The target is a DUF3509 domain-containing protein from Pseudomonas tohonis, and the sequence used here may be just one domain of it.

Target sequence: MHGQPSALDIQMTLQGRLPGCEVSVAFEGDDRFALHILNGATGEAFSVPGLPLAEYGSRRRLAKLGKQIFEDMVLLKAGVPIGRIHRQGTAIASTSDPRVPPGSAPARQG

The binder is a nanobody, numbered sequentially along its chain rather than by an antibody scheme.

Starting design: QVQLVESGGGLVQAGGSLRLSCAASGSLTNVYYMGWYRQAPGKQRELVAAIDNSGRTSYADSVKGRFTLSRDNAKNTVYLQMNSLKPEDTAVYYCNVDDGGDYWGQGTQVTVSS

Computed backbone of the complex, before any changes:
Amino acid sequence: MHGQPSALDIQMTLQGRLPGCEVSVAFEGDDRFALHILNGATGEAFSVPGLPLAEYGSRRRLAKLGKQIFEDMVLLKAGVPIGRIHRQGTAIASTSDPRVPPGSAPARQG
Amino acid sequence: QVQLVESGGGLVQAGGSLRLSCAASGSLTNVYYMGWYRQAPGKQRELVAAIDNSGRTSYADSVKGRFTLSRDNAKNTVYLQMNSLKPEDTAVYYCNVDDGGDYWGQGTQVTVSS
Repeated sequence: MHGQPSALDIQMTLQGRLPGCEVSVAFEGDDRFALHILNGATGEAFSVPGLPLAEYGSRRRLAKLGKQIFEDMVLLKAGVPIGRIHRQGTAIASTSDPRVPPGSAPARQG
Repeated sequence: QVQLVESGGGLVQAGGSLRLSCAASGSLTNVYYMGWYRQAPGKQRELVAAIDNSGRTSYADSVKGRFTLSRDNAKNTVYLQMNSLKPEDTAVYYCNVDDGGDYWGQGTQVTVSS
């Protein structure tokens, strides 16, 4: 049966409803948790903070949350604002166009 | 209603291997994941390994590299290959299926003697 869900329990239940995503769980005290979600295909990252464990202590409720998050992600990609889920930016964090301060000398080629 | 039939448990010496299987039957239409939990005496039940509908597996840190989960989608059956068994792997192992419902097997005992 189930008791208080573990991080892995939450992760697996949600990943089943979030194709191609990696889910990380962070507990916030004894009564809440937060999710970090990475879409492996796009590099997009999302967070869902402040989820009450009491509301999501069963497999059925976690599954419903997973479906809700999937829908939220679709709406965000379509430009619809969603307050529950926060886009964290892409995981491809390469600074290829730095407006470097003028004092930063590149190579002295001559 | 979904029924889960577990098999493959037993007594084995440390360093040995066992293969558990869990066959799901009944009105399954869309399985999100199947997996194995275990519960040792006096401990909380813990998720050991699960495989999702895309074939992606996840494992508890304590079993990574020793246990391998696979699924036969045509038969709605998962297999847990347990190698390099240790006495701390001794537990009742439970099959779990998520198809929108939450289904559990009766459990199968695995005992690893030193």

The site is mostly helical, taking in the target's L8, D9, M12, Q15, G16, R17 and R59, with C21 and E22 on a strand and G3 in a loop. The nanobody meets it with all three CDR loops and part of its framework. Every structure and outcome here is computed, not measured.

## Round 1: R56Y and S58R

In CDR2, R56 hydrogen-bonds to the backbone of target C21, and S58 rests against target M12. Are R56Y and S58R likely to make the binder stickier?

Prediction: No, likely far less sticky. The complex cannot be placed reliably. A long, charged arginine may fit poorly beside the methionine, but the two changes cannot be separated.

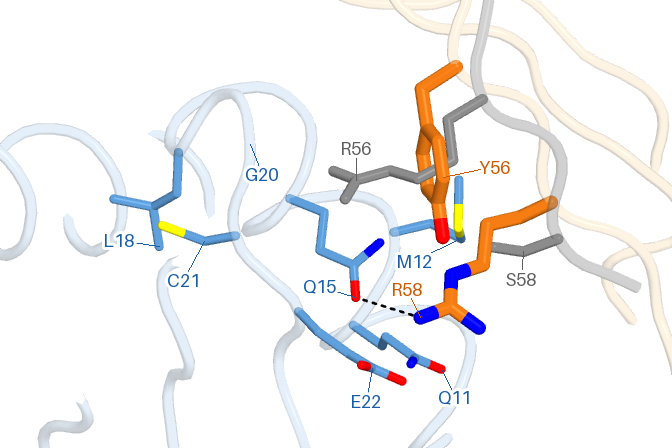
S58R and R56Y near target M12, Q15, C21 and E22, with old side chains gray, new ones orange and target residues blue. Each close-up shows one of several predicted models, with close polar atoms joined by dashes; a bond that most other predictions lack is treated as absent in the text.

## Round 2: Y33E

Y33, in CDR1, lies against target M12 and hydrogen-bonds to target R59. Would swapping in the Y33E variant improve our hit?

Prediction: No, a large setback. No dependable binding arrangement emerges. Glutamate could in principle pair with the arginine, but burying a charge beside a greasy methionine probably costs more than it earns.

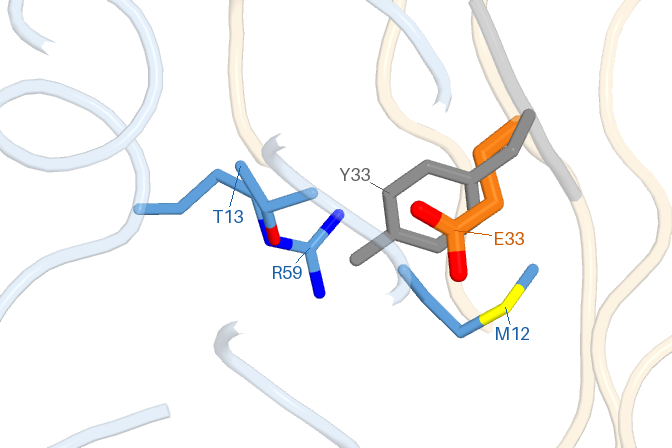
Y33E with target M12, T13 and R59.

## Round 3: Y33H and S58G

Both Y33 and S58 contact target M12, and Y33 also bonds to target R59. Do Y33H and S58G help or harm binding?

Prediction: They help greatly, and this becomes the best design so far. H33 nestles against target M12, T13 and R59, while G58 only grazes target L8. Binder D52 now meets M12 and hydrogen-bonds to target Q15, and binder N53 bonds to the backbone of target G16, though binder L47 leaves M12. Smaller side chains may let CDR2 settle closer, but neither change can claim the credit alone.

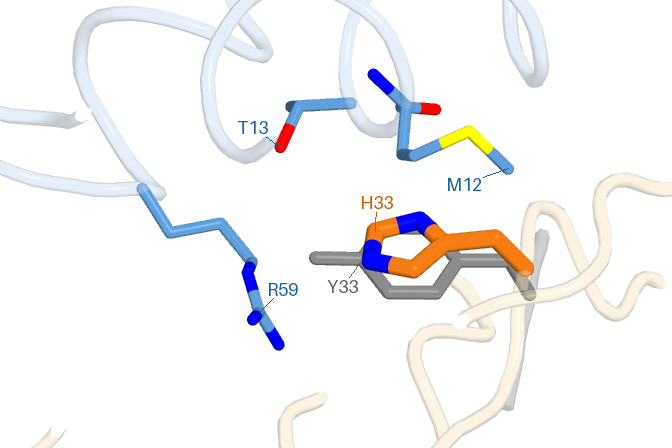
Y33H with target M12, T13 and R59.

## Round 4: D98W and D102Q

In CDR3, D98 forms a salt bridge with target R17 and leans on target R59, while D102 forms a salt bridge with R59. Should D98W and D102Q make the binder stickier?

Prediction: No, likely much less sticky. The modelled placement becomes uncertain. Removing both negative charges probably leaves the arginines poorly matched, and tryptophan's bulk may add to the trouble.

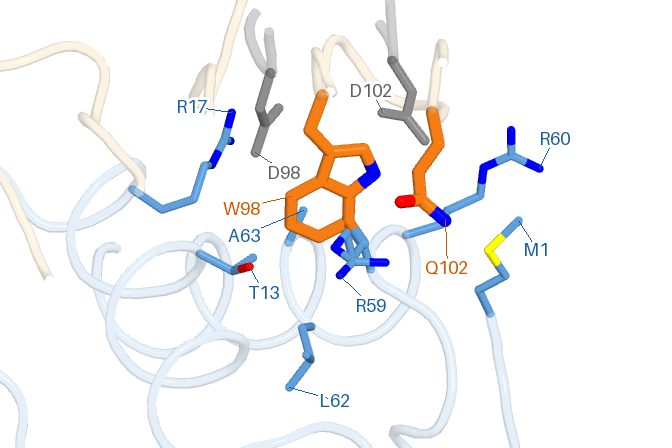
D98W and D102Q, with target residues including T13, R17 and R59.

## Round 5: D52A

D52, in CDR2, sits against target M12 and hydrogen-bonds to target Q15. Would the D52A variant improve on the best design so far?

Prediction: No, a setback. Alanine only brushes M12 and has no side-chain oxygen to offer Q15, which may explain the loss in this design.

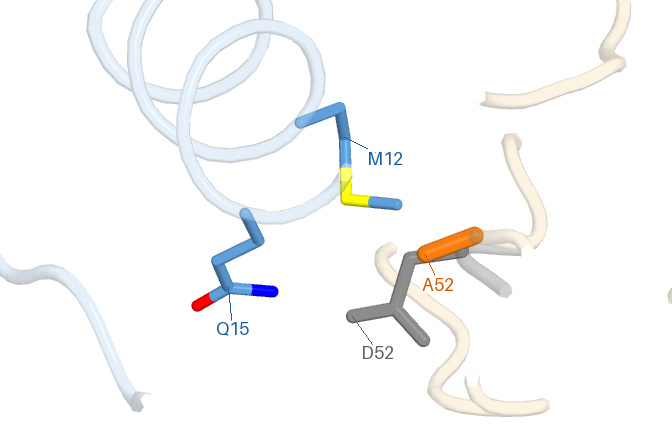
D52A with target M12 and Q15.

## Round 6: I51V and G58V

In CDR2, I51 makes glancing contact with target M12, as G58 does with target L8. Are I51V and G58V a help or a harm?

Prediction: A large harm. V51 remains peripheral, while V58 presses against L8 and M12. Binder H33 gains a hydrogen bond to target R59 but leaves target T13, binder L47 leaves target D9, and binder N53 loses its bond to target G16. Bulk at 58 may shift the whole fit, though it is not tested alone.

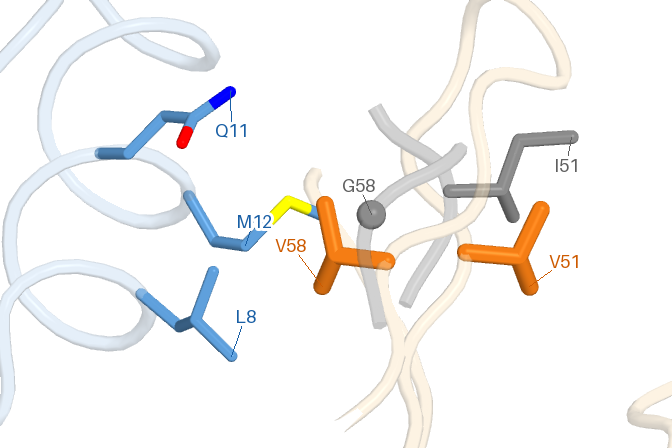
G58V and I51V with target L8, Q11 and M12.

## Round 7: A50W and R56Y

In CDR2, A50 lies against target M12, and R56 currently rests on target E22. Are A50W and R56Y likely to tighten the grip?

Prediction: No, likely a far weaker grip. There is no trustworthy model of the bound pair. A plausible reason is that tryptophan cannot fit where alanine already reaches M12, although R56Y may contribute.

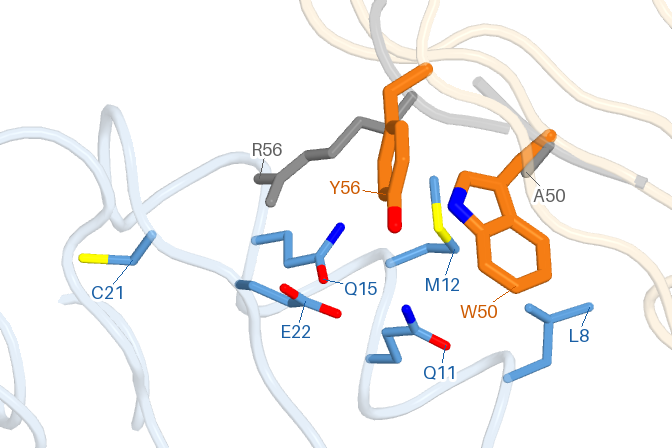
R56Y and A50W laid onto the earlier design's pose, near target L8, M12, Q15 and E22.

## Round 8: I51L

Binder I51 only skims target M12. Would swapping in I51L improve our hit?

Prediction: No, it's a lateral change, and it is not kept. Leucine skims M12 too, so rearranging this hydrophobic side chain seems to alter little that the target meets.

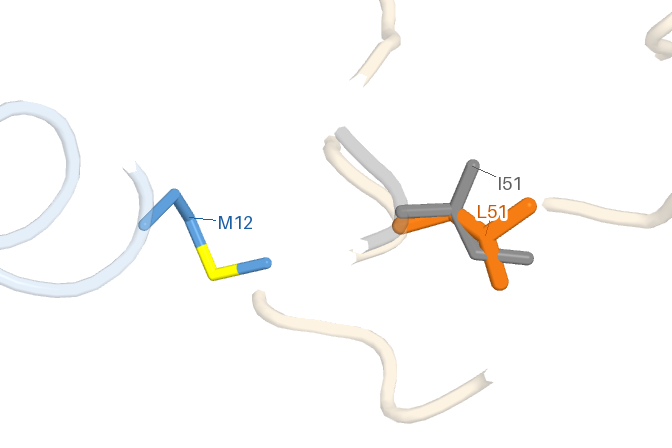
I51L with target M12.

## Round 9: Y59K and D102G

The binder's Y59, in CDR2, grazes target L8, and its D102 forms a salt bridge with the target's R59. Do Y59K and D102G help or harm?

Prediction: Neither, really, and both are dropped. K59 still grazes L8, and G102 retains only slight contact with R59. The salt bridge appears dispensable here, perhaps because binder D98 still supplies negative charge nearby.

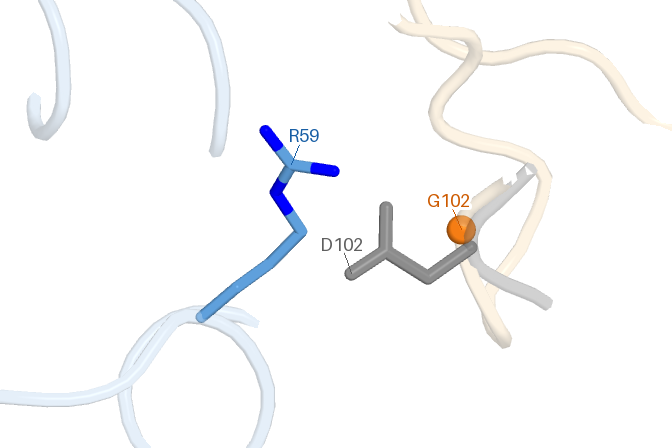
D102G with target R59.

## Round 10: H33V

Binder H33 fits against target M12, T13 and R59. Is H33V likely to make the binder stickier?

Prediction: Yes, likely stickier, and this becomes the best design so far. Valine keeps only the contact with M12. A compact, nonpolar side chain probably suits the methionine better than a polar ring or a charge does, even though it reaches less of the target.

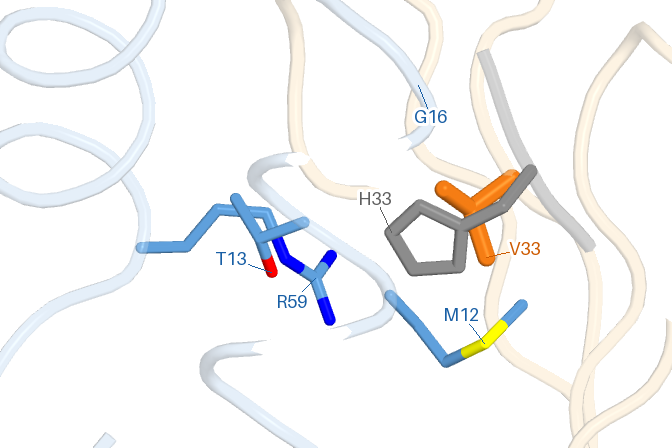
H33V with target M12, T13, G16 and R59.

## Round 11: I51V and R56Y

Binder I51 brushes target M12, and R56 again hydrogen-bonds to the backbone of target C21. Would I51V with R56Y improve on the best design so far?

Prediction: No, a sideways move, and it is not kept. V51 stays marginal, while Y56 hydrogen-bonds to target Q11 and spreads over Q11, M12, Q15 and E22, perhaps just repaying the lost bond. This hints that S58R, A50W and G58V drove the losses in rounds 1, 7 and 6, although the surrounding design differs.

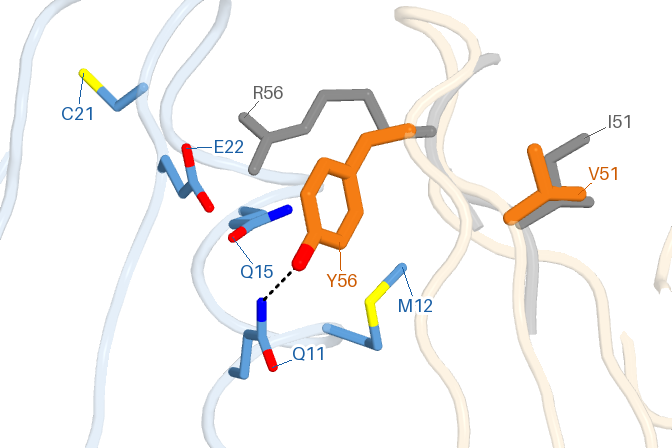
R56Y and I51V with target Q11, M12, Q15, C21 and E22.

## Round 12: D52A

With valine now at binder position 33, D52 still contacts target M12 and hydrogen-bonds to target Q15. Does D52A help or harm here?

Prediction: It harms, by a wide margin. Alanine rests against Q15 but gives up the hydrogen bond and the M12 contact. Those interactions probably matter when nothing else changes.

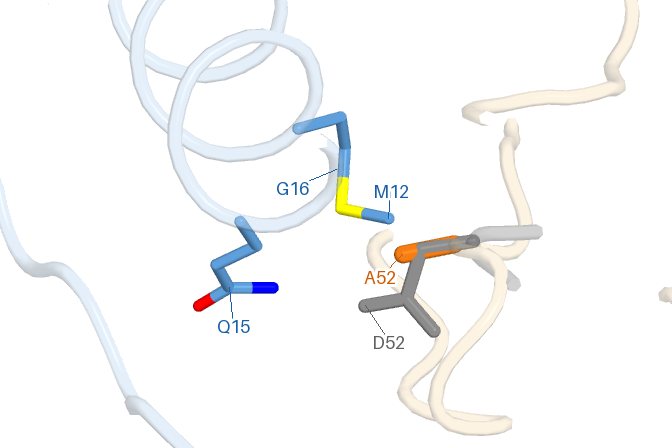
D52A with target M12, Q15 and G16.

## Round 13: S54D

S54, in CDR2, has no lasting contact with the target. Should S54D make the binder stickier?

Prediction: No, likely unchanged, so serine stays. D54 and binder R56 both form hydrogen bonds to the backbone of target G20. Bonds at the edge of a site may do little more than replace bonds to water.

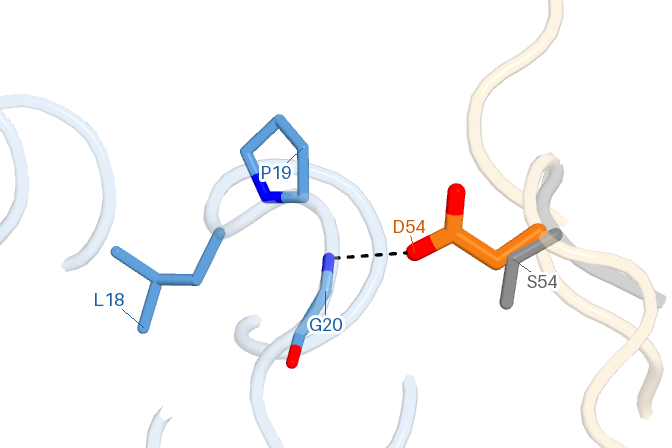
S54D with target L18, P19 and G20.

## Round 14: D98Y and D102A

Binder D98 now forms salt bridges with target R17 and R59, and D102 also pairs with R59. Would D98Y with D102A improve our hit?

Prediction: No, a major setback. The binder finds no convincing position on the target. Since losing D102 is tolerated in round 9, suspicion falls on D98, whether through lost charge, added bulk or the removal of both aspartates together.

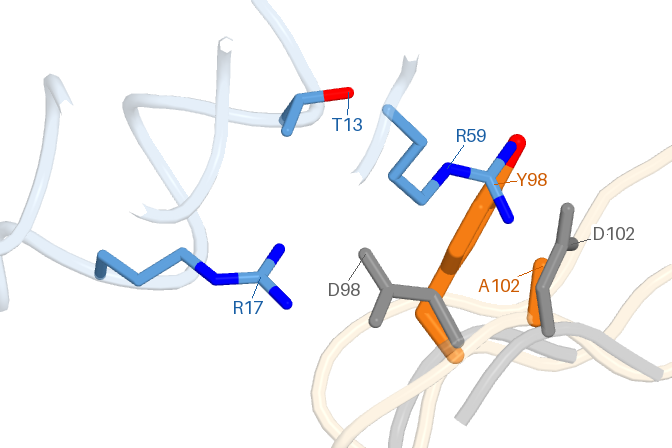
D98Y and D102A laid onto the earlier design's pose, with target T13, R17 and R59.

## Round 15: D52A and G100D

Binder D52 contacts target M12 and bonds to target Q15, while G100, in CDR3, lightly touches target R17. Do D52A and G100D help or harm?

Prediction: Neither, really, and the pair is not kept. A52 rests against Q15, and D100 forms a salt bridge with target K67. Compared with round 12, G100D appears to offset the alanine's cost, possibly through that bridge, but it is not tested alone.

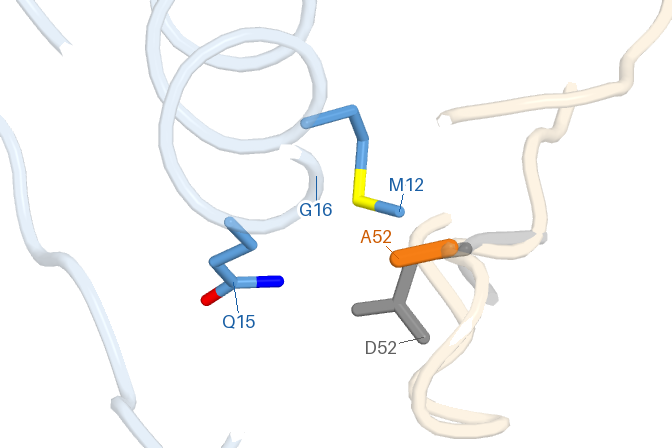
D52A with target M12, Q15 and G16.

## Round 16: V31I

V31, in CDR1, makes no consistent contact with the target. Is V31I likely to strengthen binding?

Prediction: No, likely unchanged, so valine stays. Isoleucine does not engage the target either, and its extra carbon presumably has nothing to meet.

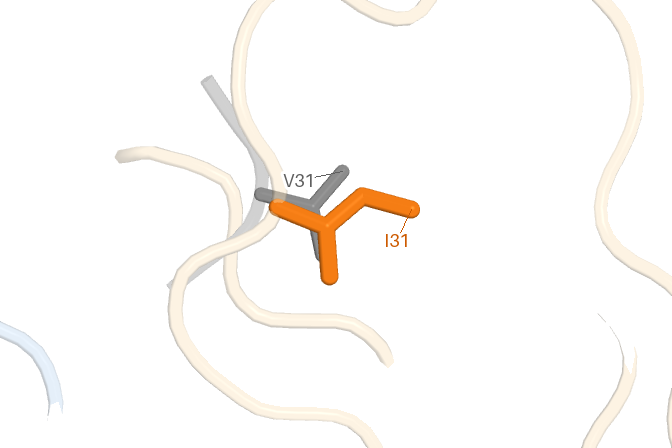
V31I, with no target residue close enough to be drawn.

## Round 17: S54D and R56T

Binder S54 has no regular partner on the target, while R56 bonds to the backbone of target C21. Would S54D with R56T improve on the best design so far?

Prediction: No, a setback. D54 bonds to the backbone of target G20, but T56 only skims target M12 and Q15. S54D alone is neutral, so the likely cost here is giving up arginine's bond without a replacement.

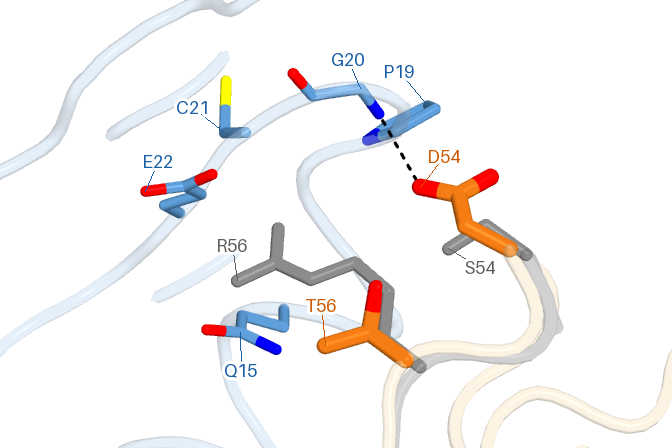
R56T and S54D with target Q15, P19, G20, C21 and E22.

## Round 18: D52A and R56T

Binder D52 meets target M12 and bonds to target Q15, and R56 bonds to the backbone of target C21. Are D52A and R56T a help or a harm?

Prediction: Neither, really, and they are not kept. A52 lies against Q15, T56 now hydrogen-bonds to it, and binder L47 regains contact with M12. Threonine may take over the aspartate's job, showing how a change's cost can depend on its neighbors.

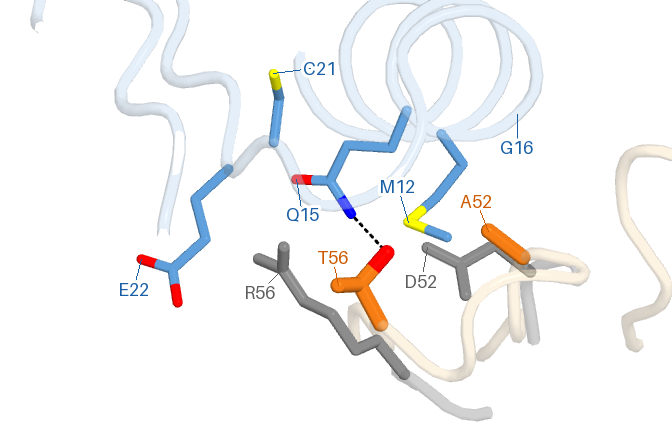
R56T and D52A with target M12, Q15, G16, C21 and E22.

## What the target wants

The best design overall comes from round 10 and differs from the start by Y33V and S58G. It is predicted to bind far better, with a confidently modelled interface.

Final design: QVQLVESGGGLVQAGGSLRLSCAASGSLTNVYVMGWYRQAPGKQRELVAAIDNSGRTGYADSVKGRFTLSRDNAKNTVYLQMNSLKPEDTAVYYCNVDDGGDYWGQGTQVTVSS

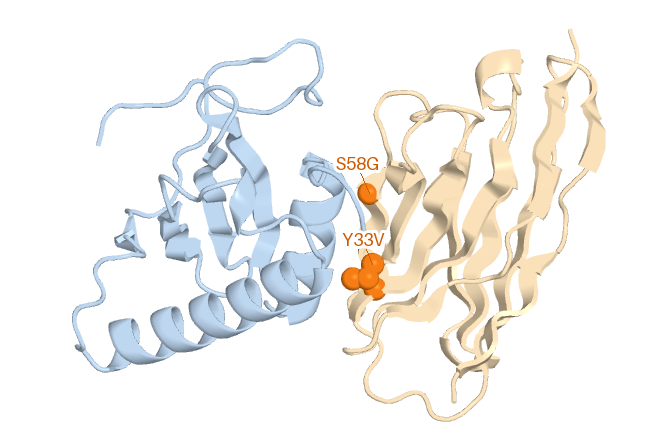
The final complex, with the target pale blue, the binder pale orange and side chains that differ from the start as orange spheres.

Around target M12, the predictions favor small binder side chains: nonpolar valine at 33, alanine at 50 and glycine at 58. They disfavor glutamate at 33, and every variant adding bulk at 50 or replacing 58 with something larger fares poorly, though always alongside another change.

At target R17 and R59, they favor negative charge, probably above all from binder D98, with D102 more dispensable. Replacing both with uncharged residues is best avoided. Along CDR2, they favor a hydrogen-bond partner for target Q15, supplied by D52, and a residue at 56 that makes a hydrogen bond of its own. Removing D52 is tolerated only with a compensating change.

Binder Y32, Y37, L47, N53 and N96 complete the modelled interface, but their preferences are untested. The changes tried at binder positions 31, 51, 54 and 59 bring no predicted gain. Overall, the predictions favor an uncrowded fit around the methionine and matched charge at the arginines over simply adding contacts.